User: What is the target? It is a MoaF-like domain-containing protein from Pseudomonadota, possibly just one domain, and the starting binder is a nanobody.

Target: MTDTAFPATGHVFKADYGDPVFRVAFDADGKTLRWAPFAAEDFEAAATTETYKATYIRPGVFMVTWQEADGVTVAHVEDFENDTVHAAITLPDHKFLTLTGSWTRLD

Starting nanobody: QVQLVESGGGLVQAGGSLTLSCVASGRTPGIRTMGWFRQAPGKEREFVAAINWFLGDTNYADSVKGRFTISRDDAKNTVYLQMNSLKPEETAVYYCAARTSNLLSPDPDEYNYWGQGTQVTVSS

The predicted pose of the binder on its target:
């Protein structure tokens, strides 16, 4: 039986690209996440809320996508089996970033 | 409600240095860029420097490049402006500003939030 449920719902993850490093909290509603720099001492004060879509790829691997209010577009490949994340990010000025990092649960 | 609070202003002799701080407090959702503007009496508010939260990219006014450095402390939601080799014409009220975009705009009309300002006086 393939488990197609998104494993991050209701949980907090660290996206560690070295520089930058983020805390990503997936809300229990399965629809929104909040994120801030990992170093932020007051996550709730620093966090930005995003509406995301999680797409099942294979067991333990999801593509997670969202668009931010200023037009930043993010695509993650979140690998819960191997604890990796790959991000493709397009900025509003069309600068394009590809990041690879570790993806670990914090709670 | 976001509040930006500047500190570190004061009186300094020409050629001296000052460090300004700006702390963002309250709920700061969506703030991506913080920067500094200054306004001398009778003049328009002028861009000094900006830094974005995500990548740490910076933008500086040409008049301050090489002398001023903007930096940030993500843990404290604070930006700093290190001002070296200060000139008397840099006497002004310095304002912290913040916006909800990663773009480092020199246009004050693009900034969503503003501090009350801190006075910097550079004596000859």
């Amino acid at each position: 039986m393939t488990d197609t449920a998104f494993p991050a719902t209701g949980h907090v993850f660290k996206a560690d690209y070295g520089d930058p490093v983020f805390r990503v909290a997936f809300d229990a509603d399965g629809k929104t996440l909040r994120w801030a720099p990992f170093a932020a001492e007051d996550f709730e004060a620093a966090a930005t809320t995003e509406t995301y879509k999680a797409t099942y790829i294979r067991p333990g691997v999801f593509m997670v996508t969202w668009q931010e209010a200023d037009g930043v577009t993010v695509a993650h490949v979140e690998d819960f089996e191997n604890d990796t994340v790959h991000a493709a990010i397009t900025l509003p000025d069309h600068k394009f970033l590809t990041l690879t990092g570790s993806w670990t649960r914090l709670d | 409600q976001v509040q930006l609070v500047e500190s570190g202003g004061g009186l300094v002799q020409a050629g001296g240095s000052l460090t300004l701080s700006c702390v963002a407090s309250g709920r700061t959702p969506g703030i991506r860029t913080m920067g500094w503007f200054r306004q001398a009496p009778g003049k328009e508010r002028e861009f000094v420097a900006a830094i974005n939260w995500f990548l740490g990219d910076t933008n500086y006014a040409d008049s301050v490049k090489g002398r001023f450095t903007i930096s940030r402390d993500d843990a404290k939601n604070t930006v700093y402006l290190q001002m070296n080799s200060l000139k008397p014409e840099e006497t002004a009220v310095y304002y912290c500003a913040a916006r909800t975009s990663n773009l480092l705009s020199p246009d004050p009309d693009e900034y969503n939030y503003w501090g009350q300002g801190t006075q910097v006086t550079v004596s000859s």

Expert: The site spans target strands carrying F22, W35, T48, E68 and K95, loops carrying D70 and D93, and a helical stretch at A45 and A46. Numbering runs sequentially along each chain, without an antibody scheme. Every structure and binding effect here is computed rather than measured.

User: What do the nanobody mutations G30Y, W53Y and L55I do together?

Expert: They are predicted to impair binding. Neither this design nor the start has a reliable pose, so contacts cannot explain why.

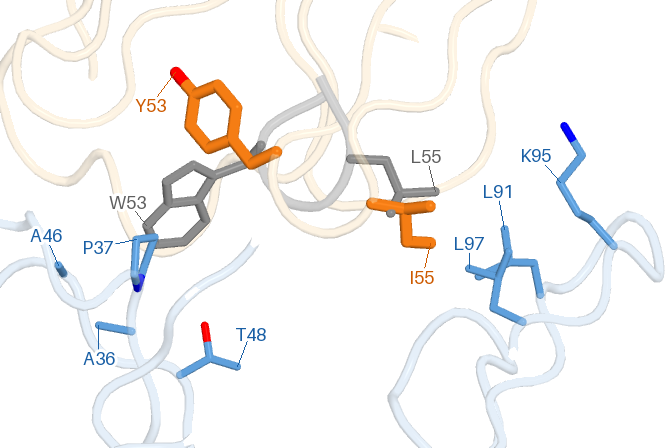
L55I and W53Y near target P37, L91 and L97, with old side chains gray, new ones orange and target residues blue. Here and below, any dashes link polar atoms that lie close in one sampled model; the description keeps to bonds found in a majority of the models.

User: What about P29G in CDR1?

Expert: It is predicted to improve binding and becomes the running best. A credible pose appears, with G29's backbone hydrogen-bonding to target T48 and the backbone of target A45. Glycine has the backbone NH and flexibility that proline lacks, which probably lets the loop settle.

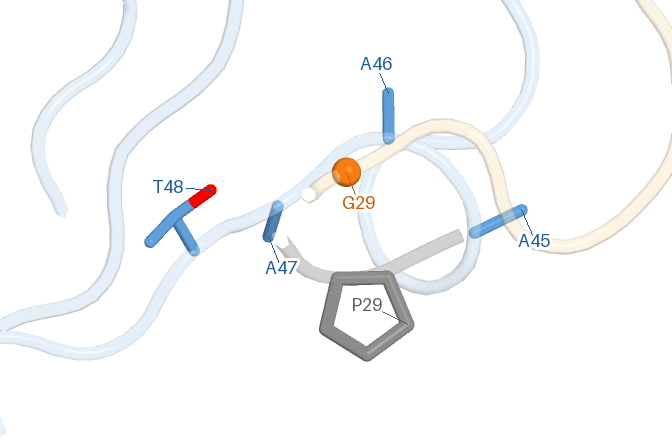
P29G beside target A45 and T48.

User: And R32L, L55W and N102L on top of that?

Expert: Computed binding goes down sharply, and the pose becomes uncertain. In the running best, R32 lies against target W35, hydrogen-bonds to T48 and forms a salt bridge with E68. L55 touches target L91 and L97, while N102 hydrogen-bonds to target D70. Lost polar contacts or tryptophan's bulk could be responsible.

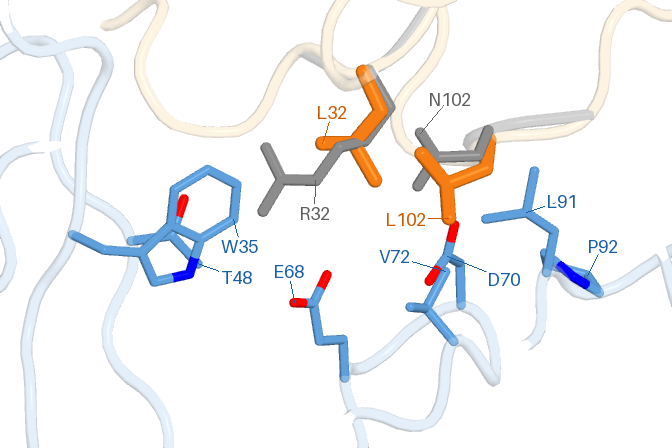
R32L and N102L overlaid on the earlier pose, near target W35, E68 and D70.

User: How do G29F and N102Y fare?

Expert: This design is expected to be a weaker binder, with no dependable pose. Both residues made hydrogen bonds where aromatic rings may not fit, though their effects cannot be separated.

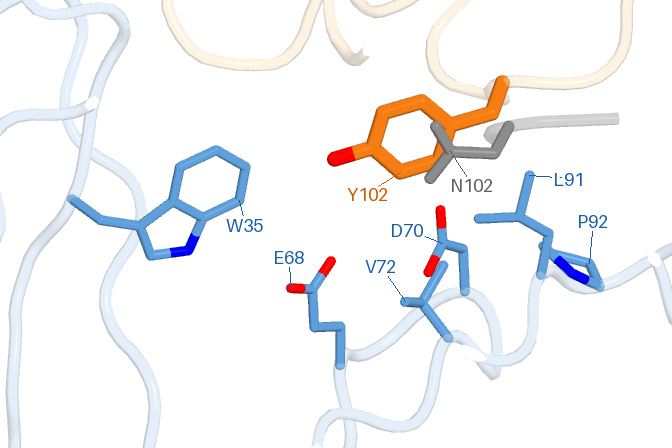
N102Y near target E68, D70 and P92.

User: What does R32G do alone?

Expert: It is expected to reduce affinity greatly. Glycine removes the side chain that reached target W35, T48 and E68, and no clear pose remains, suggesting that this position anchors CDR1.

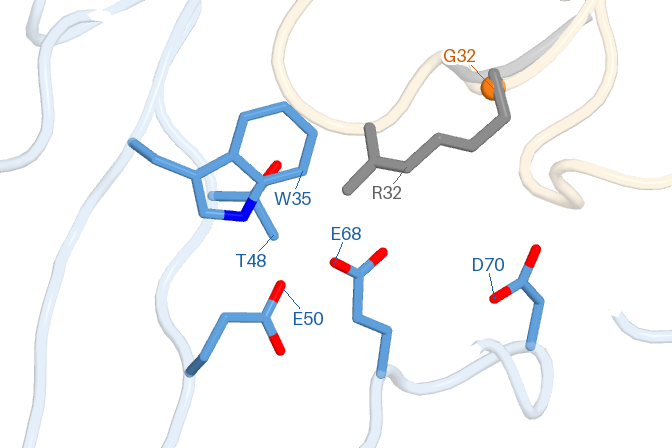
R32G overlaid on the earlier pose, near target W35, T48 and E68.

User: And R32M?

Expert: Computed binding is about unchanged. Methionine loses the salt bridge and hydrogen bond but still rests on target W35, while the backbone bond to target T48 shifts from G29 to G30. A long, flexible side chain apparently suffices even without charge. R32 stays.

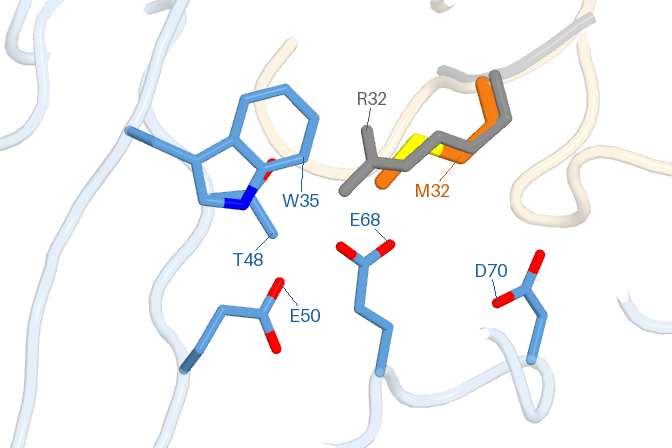
R32M near target W35, T48 and E68.

User: What happens with G26V in CDR1?

Expert: Binding is predicted to be impaired, and the pose is no longer trustworthy. G26 only grazes target A45, so contacts explain little. A branched side chain may disturb the loop's shape.

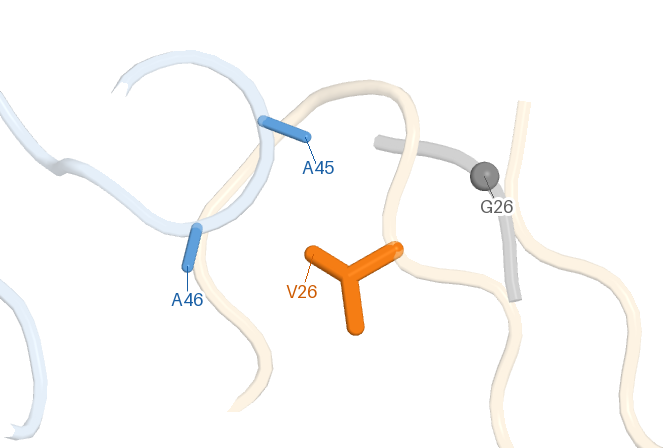
G26V overlaid on the earlier pose, near target A45 and A46.

User: How about G26D with D57R?

Expert: Expected affinity stays about level, so neither is kept. D26 still just brushes target A45. In CDR2, D57's salt bridge to target K95 gives way to one between R57 and target D93, with packing on L91 and K95. R27 loses a hydrogen bond to target E44's backbone. Gains and losses may cancel.

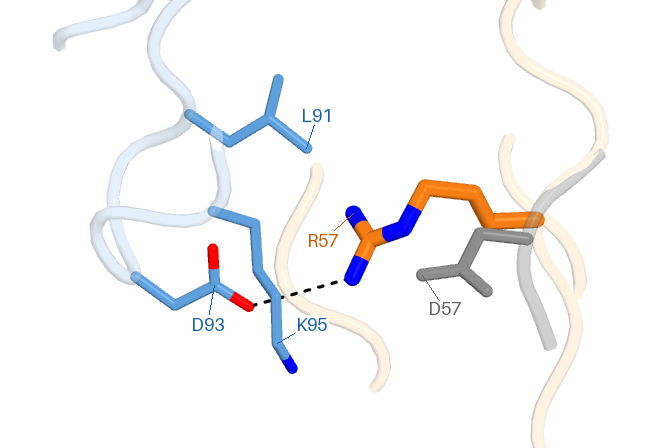
D57R near target L91, D93 and K95.

User: What about T100S in CDR3?

Expert: No real change in binding is predicted. Both small residues hardly reach target D70, so the methyl group seems dispensable. T100 stays.

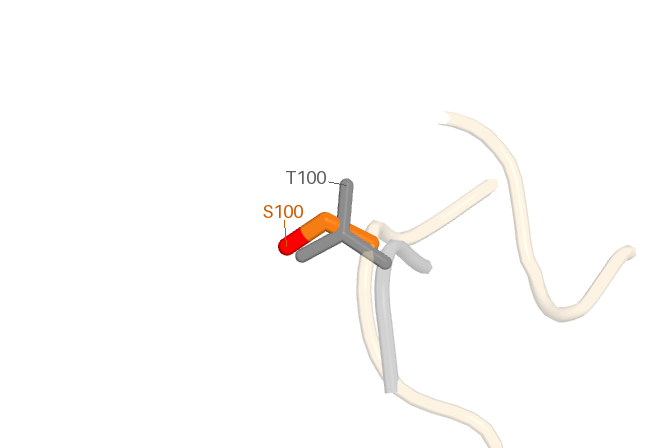
T100S, with no target residue close enough to draw.

User: And R32S with S101W?

Expert: The design is expected to be a much weaker binder, without a settled pose. Serine probably cannot replace R32's reach to target W35 and E68. S101 only skimmed target D70, and tryptophan may crowd that loop, but its share is unknown.

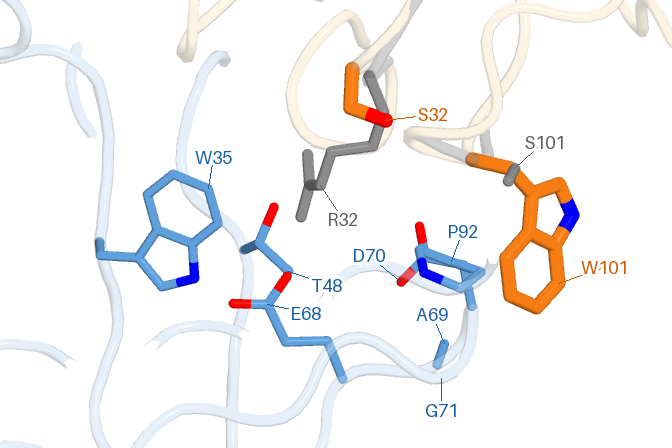
R32S and S101W overlaid on the earlier pose, near target W35, E68 and D70.

User: What do R32K and N102S do?

Expert: Computed binding goes up substantially, making this the running best. K32 gives up arginine's contacts with target W35 and T48 but forms salt bridges with both E68 and D70, also packing against D70. S102 keeps asparagine's hydrogen bonds to D70, and G30 takes over the bond to T48 from G29. Fuller engagement of the acidic patch may explain the gain, though neither mutation can be credited alone.

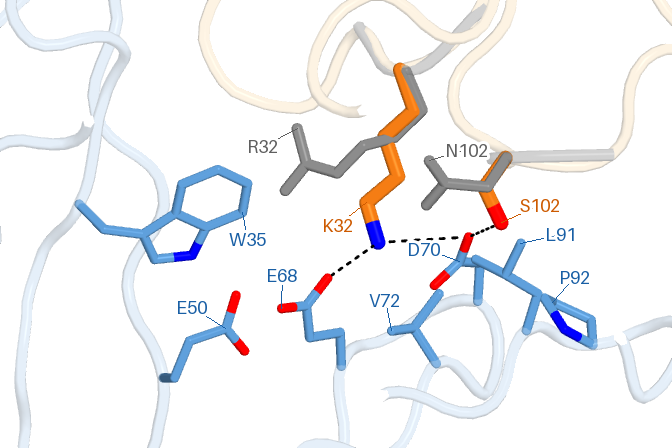
R32K and N102S near target E68 and D70.

User: What does T28I add?

Expert: It is expected to leave affinity much the same and is not kept. The backbone bond to target A45 persists, and new packing against target A46 appears to count for little.

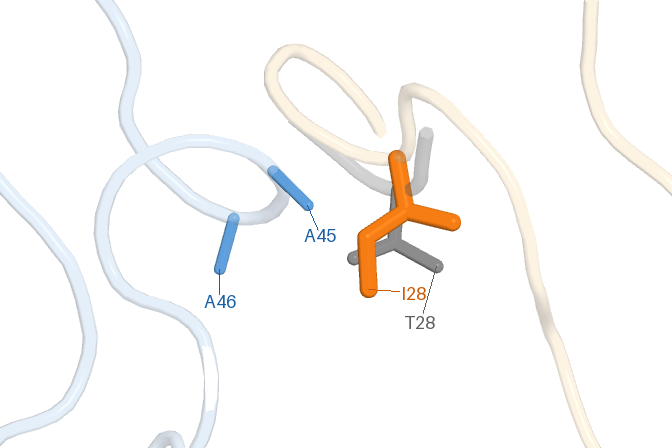
T28I beside target A45 and A46.

User: And G29V with L55V?

Expert: They are predicted to impair binding. V29 keeps its bond to target A45, but T28 and G30 lose theirs to target A45 and T48. The shorter V55 retains target L97 and loses L91. Either a displaced CDR1 or thinner packing could be the cause.

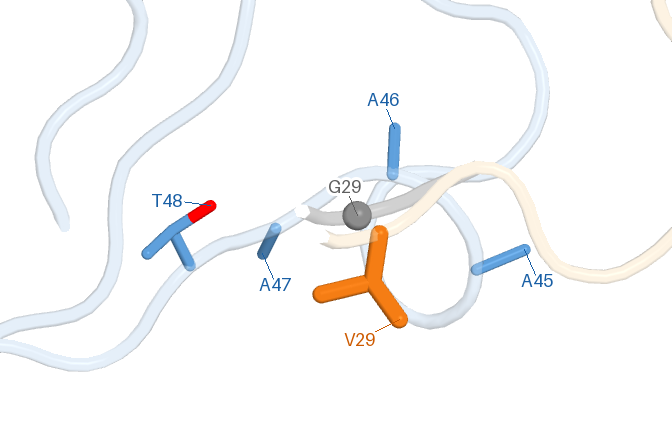
G29V near target A45, A47 and T48.

User: How does D57V fare?

Expert: Computed binding goes down. Valine packs against target K95 and L97 but cannot form the salt bridge to K95. New contacts from L55 to target I89 and S102 to target P92 apparently fail to compensate, suggesting that position 57 benefits from a charge pair.

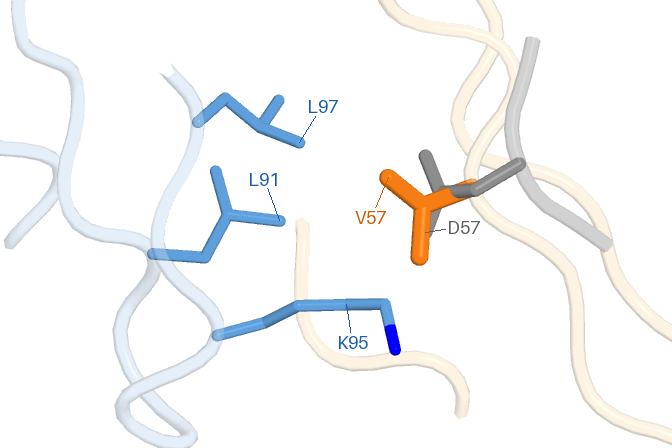
D57V near target K95 and L97.

User: What about F54A in CDR2?

Expert: It is expected to enhance affinity and joins the running best. Phenylalanine touched target F22, W35 and P37, whereas alanine touches only F22 and W35. The contacts alone do not explain the gain, but the smaller residue may let the loop sit closer.

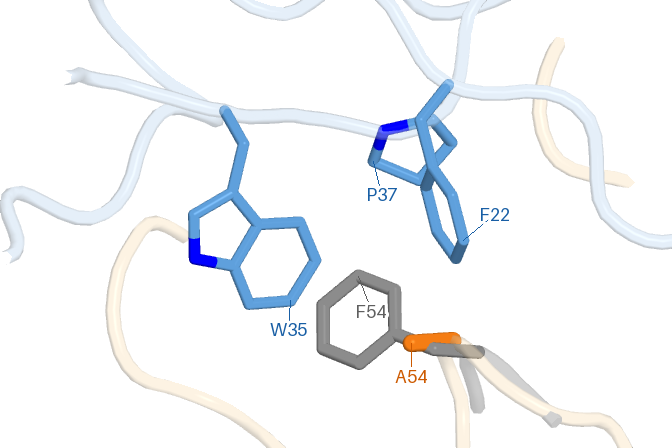
F54A near target F22, W35 and P37.

User: And G26R, G30D and K32R together?

Expert: This design is expected to be a stronger binder, so all three carry forward. R32 keeps the salt bridges to target E68 and D70, though not lysine's packing on D70. R26 and D30 make no lasting target contact. CDR1 rearranges: T28 and G29 release target A45, G29 replaces G30 in bonding to target T48, and R27 settles against target P37 and A46. The benefit may come from loop shape, with no single mutation isolated.

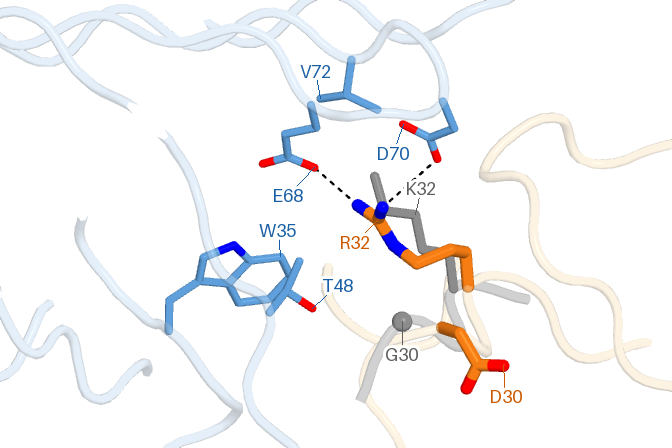
K32R and G30D near target T48, E68 and D70.

User: What happens with G29V and L55F?

Expert: Together they are predicted to impair binding severely. V29 trades the hydrogen bond to target T48 for contact with A47, and R27 loses target A46. F55 adds target L91 to the F22, I89 and L97 that leucine now touches. Valine may distort CDR1, or the ring may fit poorly despite its extra contact.

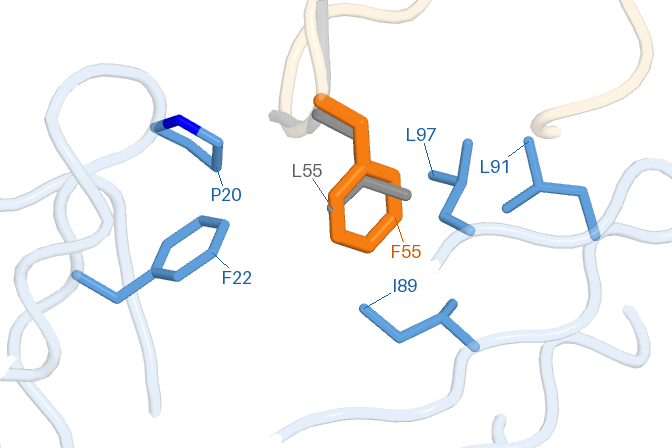
L55F near target F22, I89, L91 and L97.

User: How about T100Y?

Expert: Computed binding goes down steeply. Tyrosine, like threonine, scarcely meets target D70, yet R27 loses target P37 and A46. The damage looks indirect, perhaps from the large ring shifting CDR1.

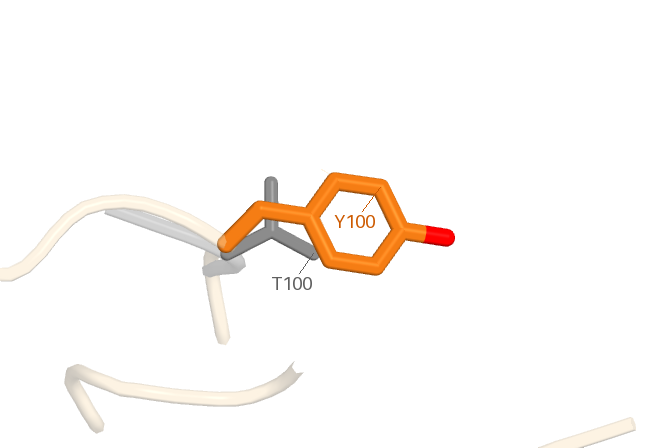
T100Y, with no target residue near enough to show.

User: And S102D?

Expert: A large reduction in affinity is expected. Aspartate keeps the backbone bond to target D70 but loses the other hydrogen bond, swaps target P92 for V72, and brings negative charge close to E68 and D70. R32 loses its D70 salt bridge and R27 its packing. Repulsion probably outweighs the contacts gained by G29, R32 and L55.

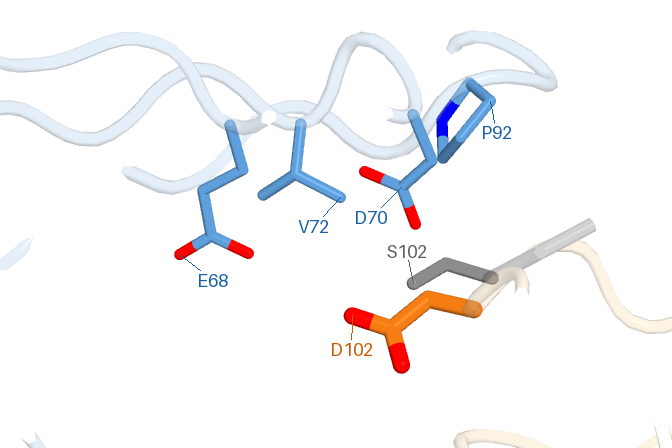
S102D near target E68, D70, V72 and P92.

User: Which design is best overall?

Expert: The one with G26R, P29G, G30D, F54A and N102S, and arginine restored at 32. It has a confidently modelled interface and is expected to be a much stronger binder than the start.

Final nanobody: QVQLVESGGGLVQAGGSLTLSCVASRRTGDIRTMGWFRQAPGKEREFVAAINWALGDTNYADSVKGRFTISRDDAKNTVYLQMNSLKPEETAVYYCAARTSSLLSPDPDEYNYWGQGTQVTVSS

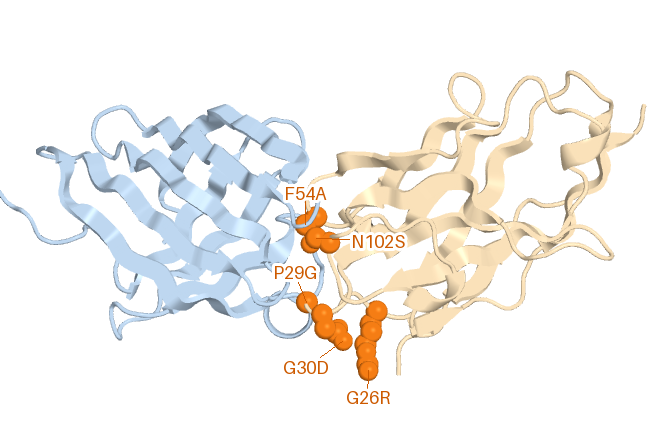
The whole final complex, with the target pale blue, the binder pale orange and side chains that differ from the start as orange spheres.

User: What does this target want from a binder?

Expert: The predictions favor arginine or lysine at binder position 32, facing target E68 and D70, with a small neutral hydrogen-bonding residue at 102. They favor glycine at 29, letting the backbone reach target T48 while R27 rests on target P37 and A46.

On the hydrophobic surface, they favor alanine at 54 against target F22 and W35, and leucine at 55 against target F22, I89 and L97. Position 57 prefers a charge pair, such as aspartate with target K95. Binder T58, R72, D74 and L103 also contact target K95, D19, P37 and D93 respectively, though their importance is untested.

The predictions disfavor proline at 29, a tiny residue at 32, valine at 26 or 57, a bulky ring at 100 and negative charge at 102. Larger residues at 29 and replacements for L55 also fare poorly, but appear only alongside other mutations.